# Nanobody replacements against a Nitrososphaerota GINS subunit domain-containing protein

Target sequence: MIRIADSEGVHVTGFELAEVKFTFESAVDVDVAGTKIKAREGEVMNLPRYVAAILEGEKYGQIQEQDMVVELKQAIVKENVQGEFEISTLDEHFYIRLRAYMKKLPETDYDKVESMLYSLLRKRHGKIVRLADSSKLTAELSSKMTVEEREFYVKLHEISSGFTGRIMGGEK

Starting nanobody (VHH): EVKLVESGGGLVQPGGSLRLSCAASGSISSLDDVGWYRQTPGKQRDLVADIDNTDLKVYGDSVKGRFTISRDNTKNTVYLQMNSLKPEDTAVYYCYGILDLEKVYWGQGTQVTVSS

In silico complex, binder last:
Amino acid sequence: MIRIADSEGVHVTGFELAEVKFTFESAVDVDVAGTKIKAREGEVMNLPRYVAAILEGEKYGQIQEQDMVVELKQAIVKENVQGEFEISTLDEHFYIRLRAYMKKLPETDYDKVESMLYSLLRKRHGKIVRLADSSKLTAELSSKMTVEEREFYVKLHEISSGFTGRIMGGEK
Amino acid sequence: EVKLVESGGGLVQPGGSLRLSCAASGSISSLDDVGWYRQTPGKQRDLVADIDNTDLKVYGDSVKGRFTISRDNTKNTVYLQMNSLKPEDTAVYYCYGILDLEKVYWGQGTQVTVSS
């Protein structure tokens, strides 16, 4: 399972700072992390996600996640039409955003989106394994990958090249 | 096993319309997705339109509001209605189908040229 909310911070900072729509389910007049918030029940505000997450945890309302079905379908199509040695570009926070969206879905919609996500992962995972086996992560390739995929690539390359080096005697 | 054959391409003036058809030799209803991709000379391929087995439709940003994808499962045919055509829509248009969200079938392509 991919951890969507990682409190260790830096690799998710852009996700937490991005504005999201938040729907208030009660009237509030509070100060959250230096942001003064005054709202009526039913009001919708654009808030930084980290602020909205605090308000949601305190049950003042809910984050309105953007529908990602179209973006996910586009990702699947693009990945399938590219060659096996070519990886398409995903937003670096794509999986984190998608998992946040999925948490809000009814069970039947969740299963459908999960199947789509699995299909995308299988295809991209296979490409990443092949690429990481042959070379270090370049800046160009990194720009096409999510934060999780970059971490996976680097670790996999380390393991693969370490094995080759052990056989070839490369620890000199 | 599924063969796809495009038709309906040709030369059209800016602002004109064309309707592309893609006939499948196998059952189109068994495919997860059917759609259109285009290749502009000297540029990367871009997604034009996709329709899945629940009729969810997806369009590329440059064609939204101008192009419409549809399918007729009884005729094993996918259609792309292209309205308000622009010179930048000039490309080879490829029909595709996806089986099991993984295997992609491609047509041979049909040329669309938008020129005054």

The site on this GINS protein is helical. Target Val69, Val70, Ile76, Val77, Val81, Val113 and Met116 provide nonpolar surface among basic Lys73, Lys78 and Lys112, acidic Asp109, and polar Gln74, Asn80 and Ser119. Numbering is sequential along each chain and follows no antibody scheme.

All structures are predicted and every effect comes from comparing modelled interfaces, so nothing here is measured. Each step is compared with the parent sequence, meaning the best design so far.

## 1. Asp33Gln + Val58Phe + Ile98Gln

This combination ranks worse than the starting design. In the parent, binder Asp33 in CDR1 forms a salt bridge with target Lys73, Val58 in CDR2 rests against target Val70 and Lys73, and Ile98 in CDR3 grazes target Val77. The variant cannot be placed reliably, so lost charge pairing and crowding by phenylalanine are only possible causes.

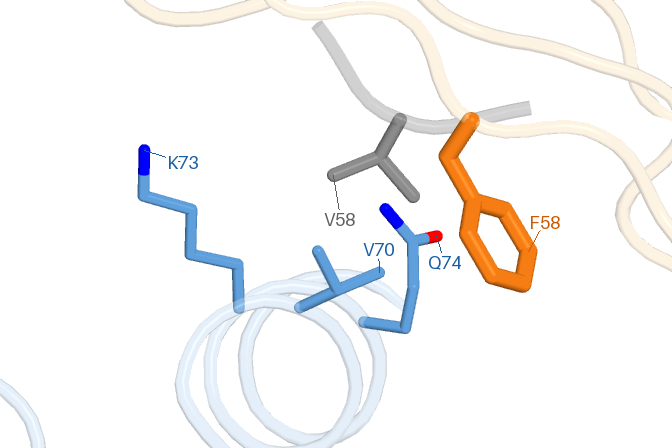
Val58Phe beside target Val70, Lys73 and Gln74, with the old side chain gray, the new one orange and target residues blue. Here and below, any dashes link polar atoms that lie close in one sampled model; the discussion ignores those that don't recur across predictions.

## 2. Tyr96Trp + Glu102Tyr

These CDR3 replacements are predicted to be deleterious. They enlarge the binder ring lying against target Val77 and remove the acid paired with target Arg122. Either could matter, but the variant's binding mode is too uncertain to tell.

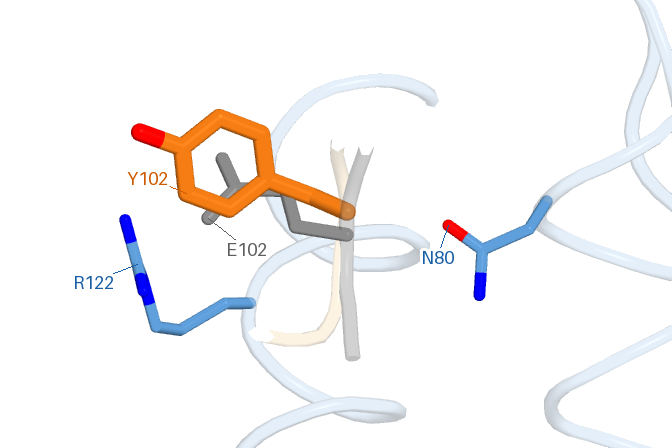
Glu102Tyr near target Asn80 and Arg122, with the variant overlaid on the parent's pose.

## 3. Leu101Asp

Leu101Asp ranks far better and enters the parent sequence. In CDR3, leucine makes only a backbone hydrogen bond to target Ser119. Aspartate hydrogen-bonds to target Asn80 and Ser119, makes backbone hydrogen bonds with Arg122 and Lys123, and forms a salt bridge with Arg122. A short acid appears to suit this polar, basic edge.

Binder Glu102 gives up its own bridge to Arg122, while binder Asp50, Leu56 and Ile98 gain contact with target Val77, Lys73 and Asn80, respectively.

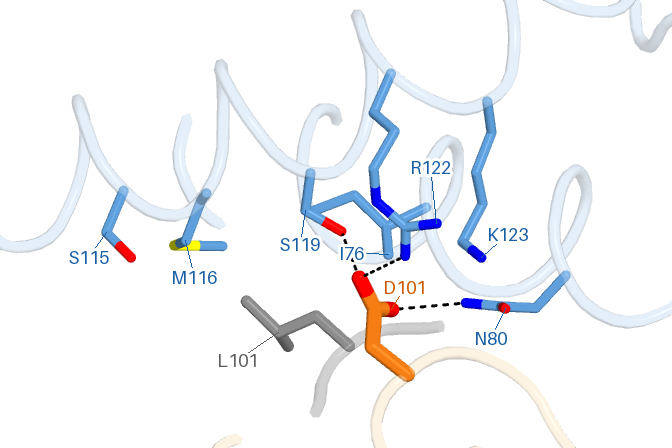
Leu101Asp among target Asn80, Ser119, Arg122 and Lys123.

## 4. Asp52Glu + Tyr59Val

This CDR2 pair is predicted to destabilize the complex greatly. Binder Glu52 bridges to target Lys112 as well as Lys73, but lacks aspartate's packing against Lys73. Position 59 loses its backbone hydrogen bond to target Gln74, and binder Asp101 loses those to target Arg122 and Lys123. The added charge pair seems unable to offset these losses.

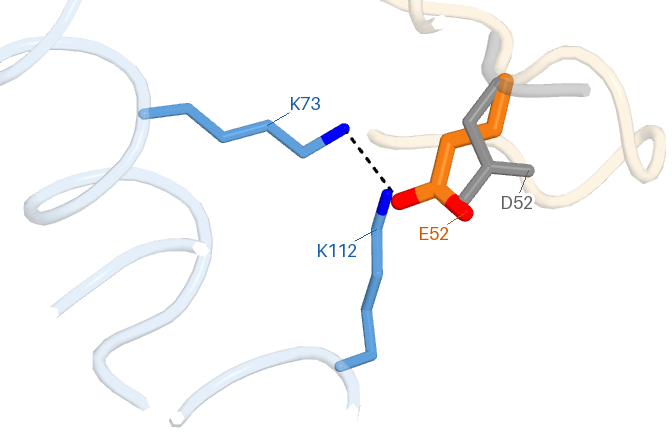
Asp52Glu with target Lys73 and Lys112, the parent overlaid on the new pose.

## 5. Val58Thr

The variant ranks far worse. Threonine keeps valine's contacts with target Val70 and Gln74 but loses Lys73. Binder Asp50, Tyr59 and Ile98 also lose contacts, while Tyr37, Asp101 and Glu102 gain some. The new hydroxyl has no modelled hydrogen bond to the target, which may make it costly to bury in this pose.

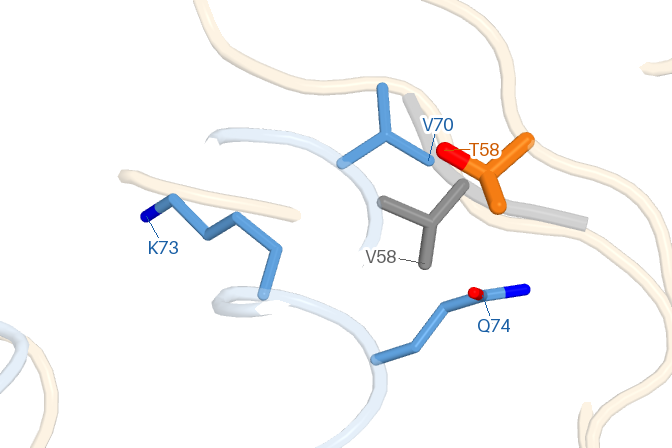
Val58Thr beside target Val70, Lys73 and Gln74.

## 6. Thr54Asp + Leu56Trp

Together these CDR2 replacements are predicted to be beneficial, and both are carried forward. Binder Thr54 only brushes target Lys112, whereas aspartate forms a salt bridge with it. Binder Leu56 lies against target Val69 and Lys73, whereas the broader tryptophan covers Val69, Lys112 and Met116. Charge pairing and nonpolar burial could both contribute.

The pose also shifts. Framework Tyr37 moves from target Val81 to Gln74 and Val77, and framework Gln44 gains a hydrogen bond to target Lys78.

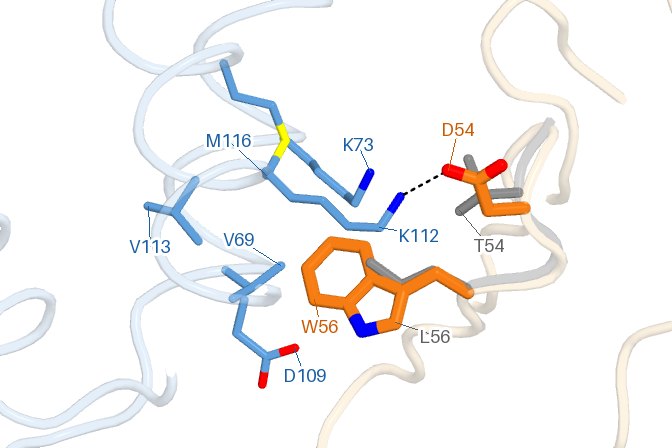
Thr54Asp + Leu56Trp near target Val69, Lys112 and Met116, the parent overlaid on the new pose.

## 7. Asp101Ala

Alanine here is predicted to be strongly deleterious. Binder Asp101 sits against target Ser119, hydrogen-bonds to it and makes a backbone hydrogen bond with target Asn80. Alanine scarcely reaches either, suggesting that it is too small to anchor CDR3.

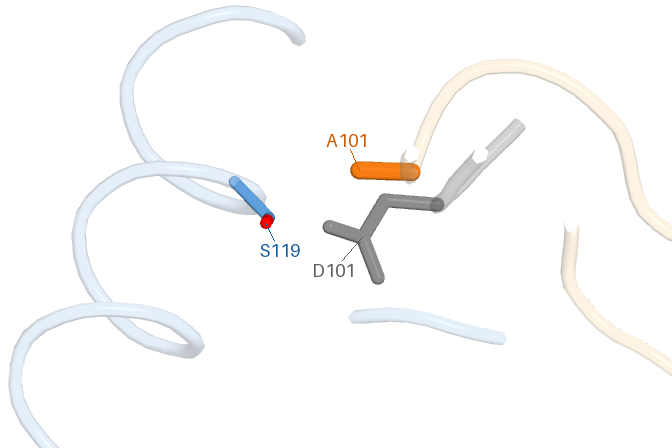
Asp101Ala next to target Ser119.

## 8. Asp54Lys + Ile98Thr

The pair ranks worse. Binder Lys54 finds no lasting contact, and target Lys112 loses its salt bridges to both binder positions 54 and 52. Position 98 merely trades a faint contact with target Ile76 for one with Val77. Repulsion between the lysines is a plausible cause, though it is not isolated.

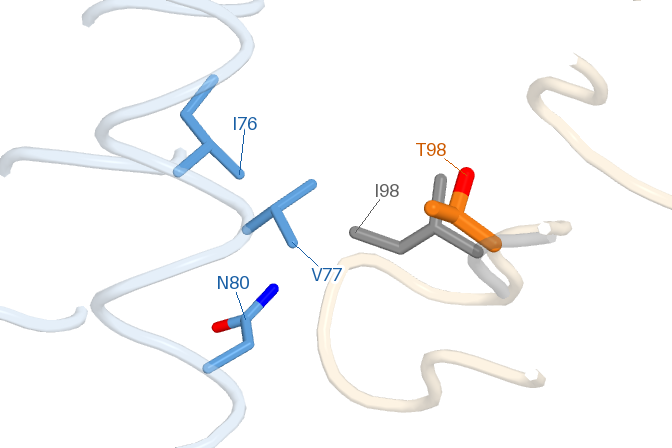
Ile98Thr near target Ile76, Val77 and Asn80.

## 9. Asp101Ser + Glu102Ile

These replacements are predicted to destabilize the complex. Binder Ser101 makes only a backbone hydrogen bond to target Ser119, lacking aspartate's packing there and its bond to Asn80. Binder Ile102, like the glutamate, remains marginal near target Asn80, and also skims Arg122. Weaker anchoring at position 101 may be responsible.

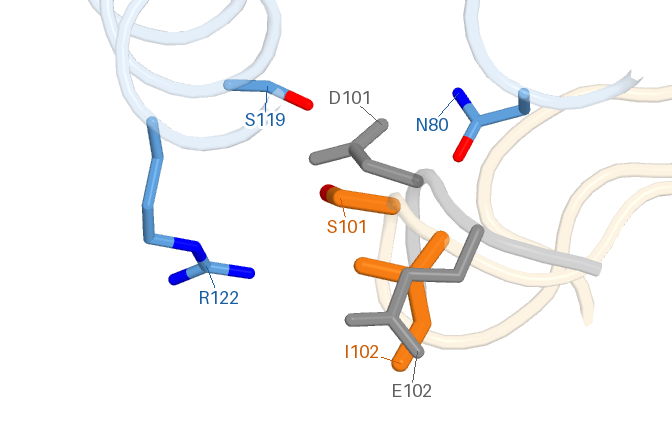
Asp101Ser + Glu102Ile with target Asn80, Ser119 and Arg122.

## 10. Asp50Arg + Tyr96Leu

This variant ranks far worse. In the parent, Asp50 in CDR2 nestles against target Lys73 in a salt bridge, while binder Tyr96 hardly meets target Val77. Arginine would bring like charges together, but no dependable pose emerges to support that explanation.

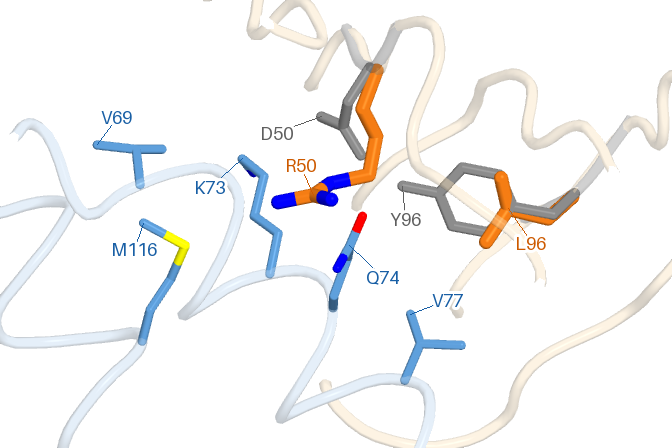
Asp50Arg + Tyr96Leu near target Lys73, Gln74 and Val77, overlaid on the parent's pose.

## 11. Glu102Ala

A strongly deleterious effect is predicted for Glu102Ala. Glutamate only grazes target Asn80, and alanine grazes Asn80 and Ser119, so direct contacts do not explain the drop. Binder Val104 gains contact with Asn80, but binder Asp101 loses its backbone hydrogen bond there. Glutamate may therefore support the shape of the loop.

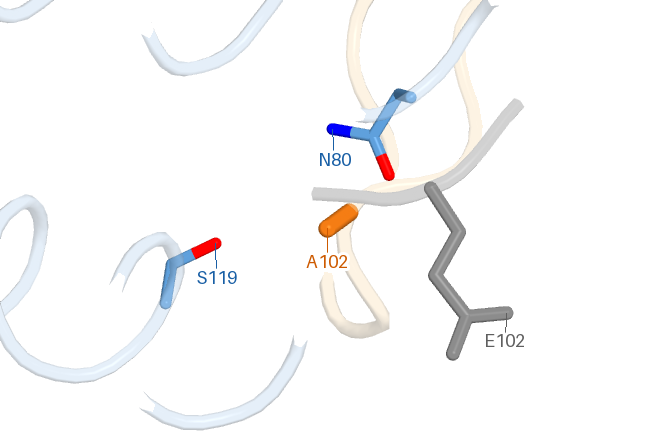
Glu102Ala beside target Asn80 and Ser119.

## 12. Trp56Leu + Tyr96Trp

The combination ranks far worse. Binder Leu56 keeps target Val69 and touches Lys73, but leaves Lys112 and Met116. Binder Trp96 lies against target Val77 and Val81, where tyrosine made little contact. The pose shifts, and framework Tyr37, Gln44 and Leu47 lose contacts with target Gln74, Lys78 and Val70, respectively. Gains around Val77 and Val81 apparently fail to compensate, although either replacement could drive the result.

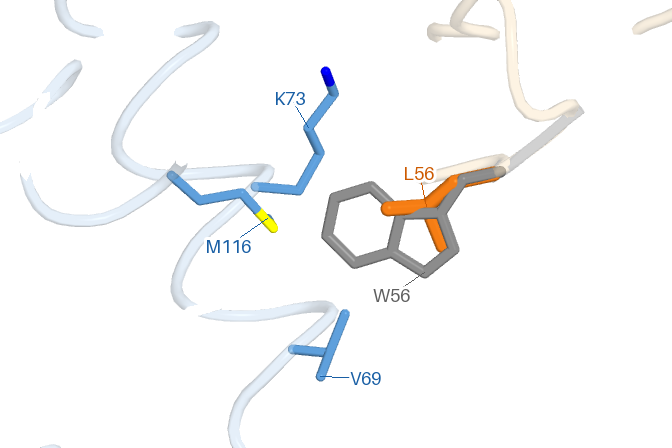
Trp56Leu with target Val69, Lys73 and Met116, the parent overlaid on the new pose.

## 13. Asp52Ser + Tyr59Arg

Marked destabilization of the complex is predicted. Serine removes an acid paired with target Lys112, and arginine replaces a tyrosine that lightly touches target Val70. Both make CDR2 less negative, which may suit this basic site poorly, but the variant's placement is uncertain.

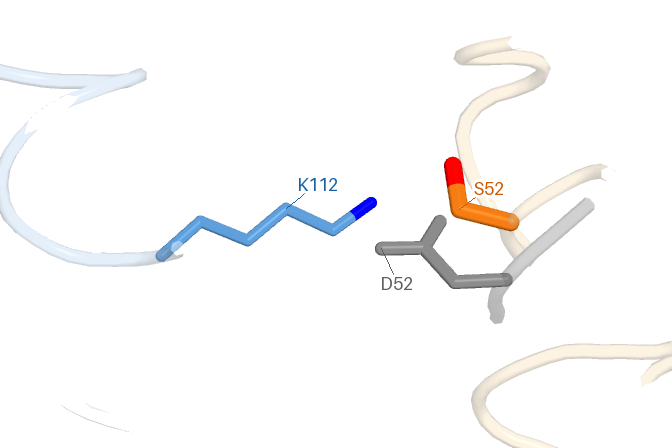
Asp52Ser next to target Lys112.

## 14. Asp50Glu + Val58Trp + Tyr59Trp

This triple replacement ranks far worse. In the parent, binder Asp50 pairs with target Lys73, Val58 fits against target Val69 and Lys73, and Tyr59 skims target Val70. All three side chains grow, so crowding is plausible, though there is no reliable complex to inspect.

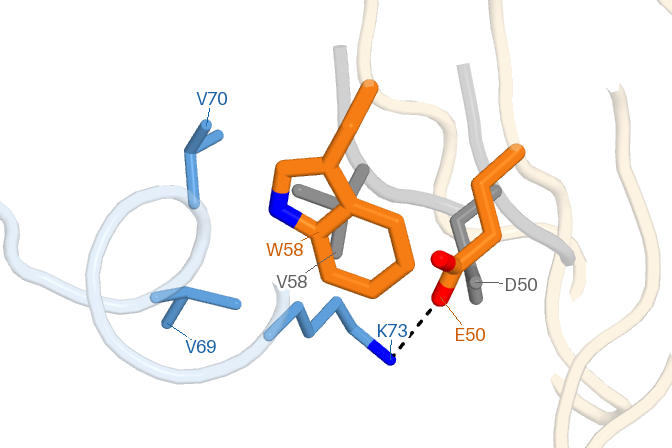
Asp50Glu + Val58Trp near target Val69, Val70 and Lys73.

## 15. Asp50Gln + Glu102His

The pair is predicted to be highly deleterious. Neutral glutamine cannot keep the salt bridge to target Lys73, and histidine replaces the glutamate near target Asn80 that is sensitive in step 11. With no trustworthy pose, both remain possible causes.

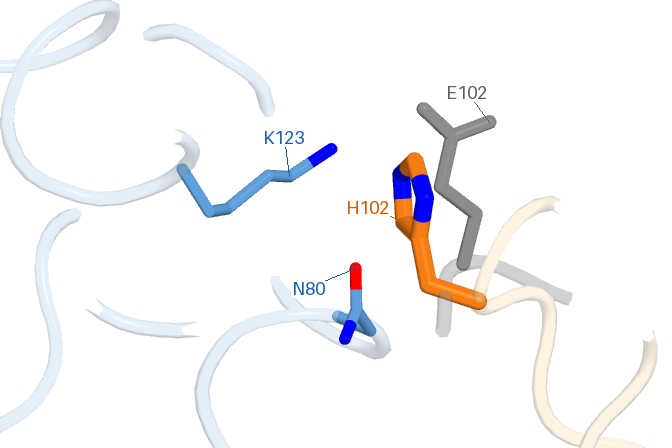
Glu102His near target Asn80 and Lys123, overlaid on the parent's pose.

## 16. Asp33Phe + Val58Thr + Asp101Met

This set ranks better, and all three replacements are kept. Binder Phe33 exchanges the salt bridge with target Lys73 for packing against Lys73 and Met116. Binder Thr58 retains valine's contacts with target Val69 and Lys73 and adds a hydrogen bond to Lys73, a partner it lacks in step 5. Binder Met101 gives up aspartate's side-chain bond to target Ser119, but makes backbone hydrogen bonds with Asn80 and Ser119 and reaches Ile76 and Met116.

Greater nonpolar burial may outweigh the two lost acids, though no single replacement can be credited.

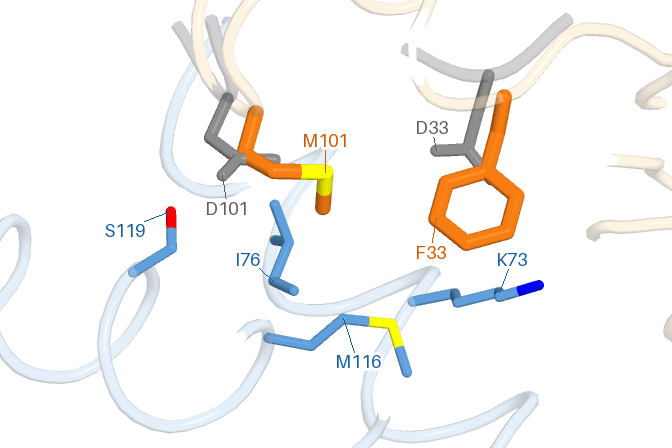
Asp33Phe + Asp101Met among target Lys73, Ile76, Met116 and Ser119.

## The resulting design

Best sequence overall: EVKLVESGGGLVQPGGSLRLSCAASGSISSLDFVGWYRQTPGKQRDLVADIDNDDWKTYGDSVKGRFTISRDNTKNTVYLQMNSLKPEDTAVYYCYGILDMEKVYWGQGTQVTVSS

It carries Asp33Phe + Thr54Asp + Leu56Trp + Val58Thr + Leu101Met, ranks far better than the start and has a confidently predicted interface.

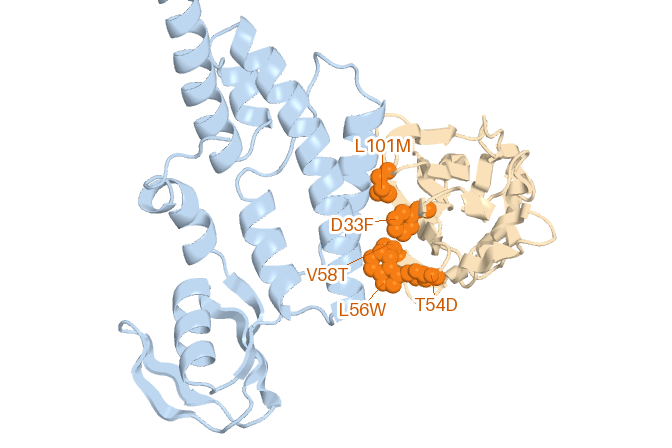
The final complex, with the target pale blue, the binder pale orange and side chains that differ from the start as orange spheres.

## What the predictions favor

The predictions favor an acidic CDR2, with binder Asp50 facing target Lys73 and binder Asp52 and Asp54 facing target Lys112. Alongside these, they favor large nonpolar side chains around target Met116, supplied by binder Phe33, Trp56 and Met101. Much of this evidence comes from combined replacements. Binder Tyr37, Leu47, Val104 and Trp106 cover the target helix from Val70 to Val81, and binder Gln44 bonds to target Lys78.

Binder position 101 does best with a side chain that engages the target, through aspartate's polar bonds or methionine's reach. Position 58 appears to suit a compact residue, with threonine tolerated where it finds a hydrogen bond, and position 102 favors glutamate despite its modest contact.

The modelled results argue against alanine or serine at 101, alanine at 102, positive charges in CDR2 and bulky aromatics at 58. Variants that lengthen Asp50 or Asp52, or carry Trp96, also rank worse, although always alongside other changes.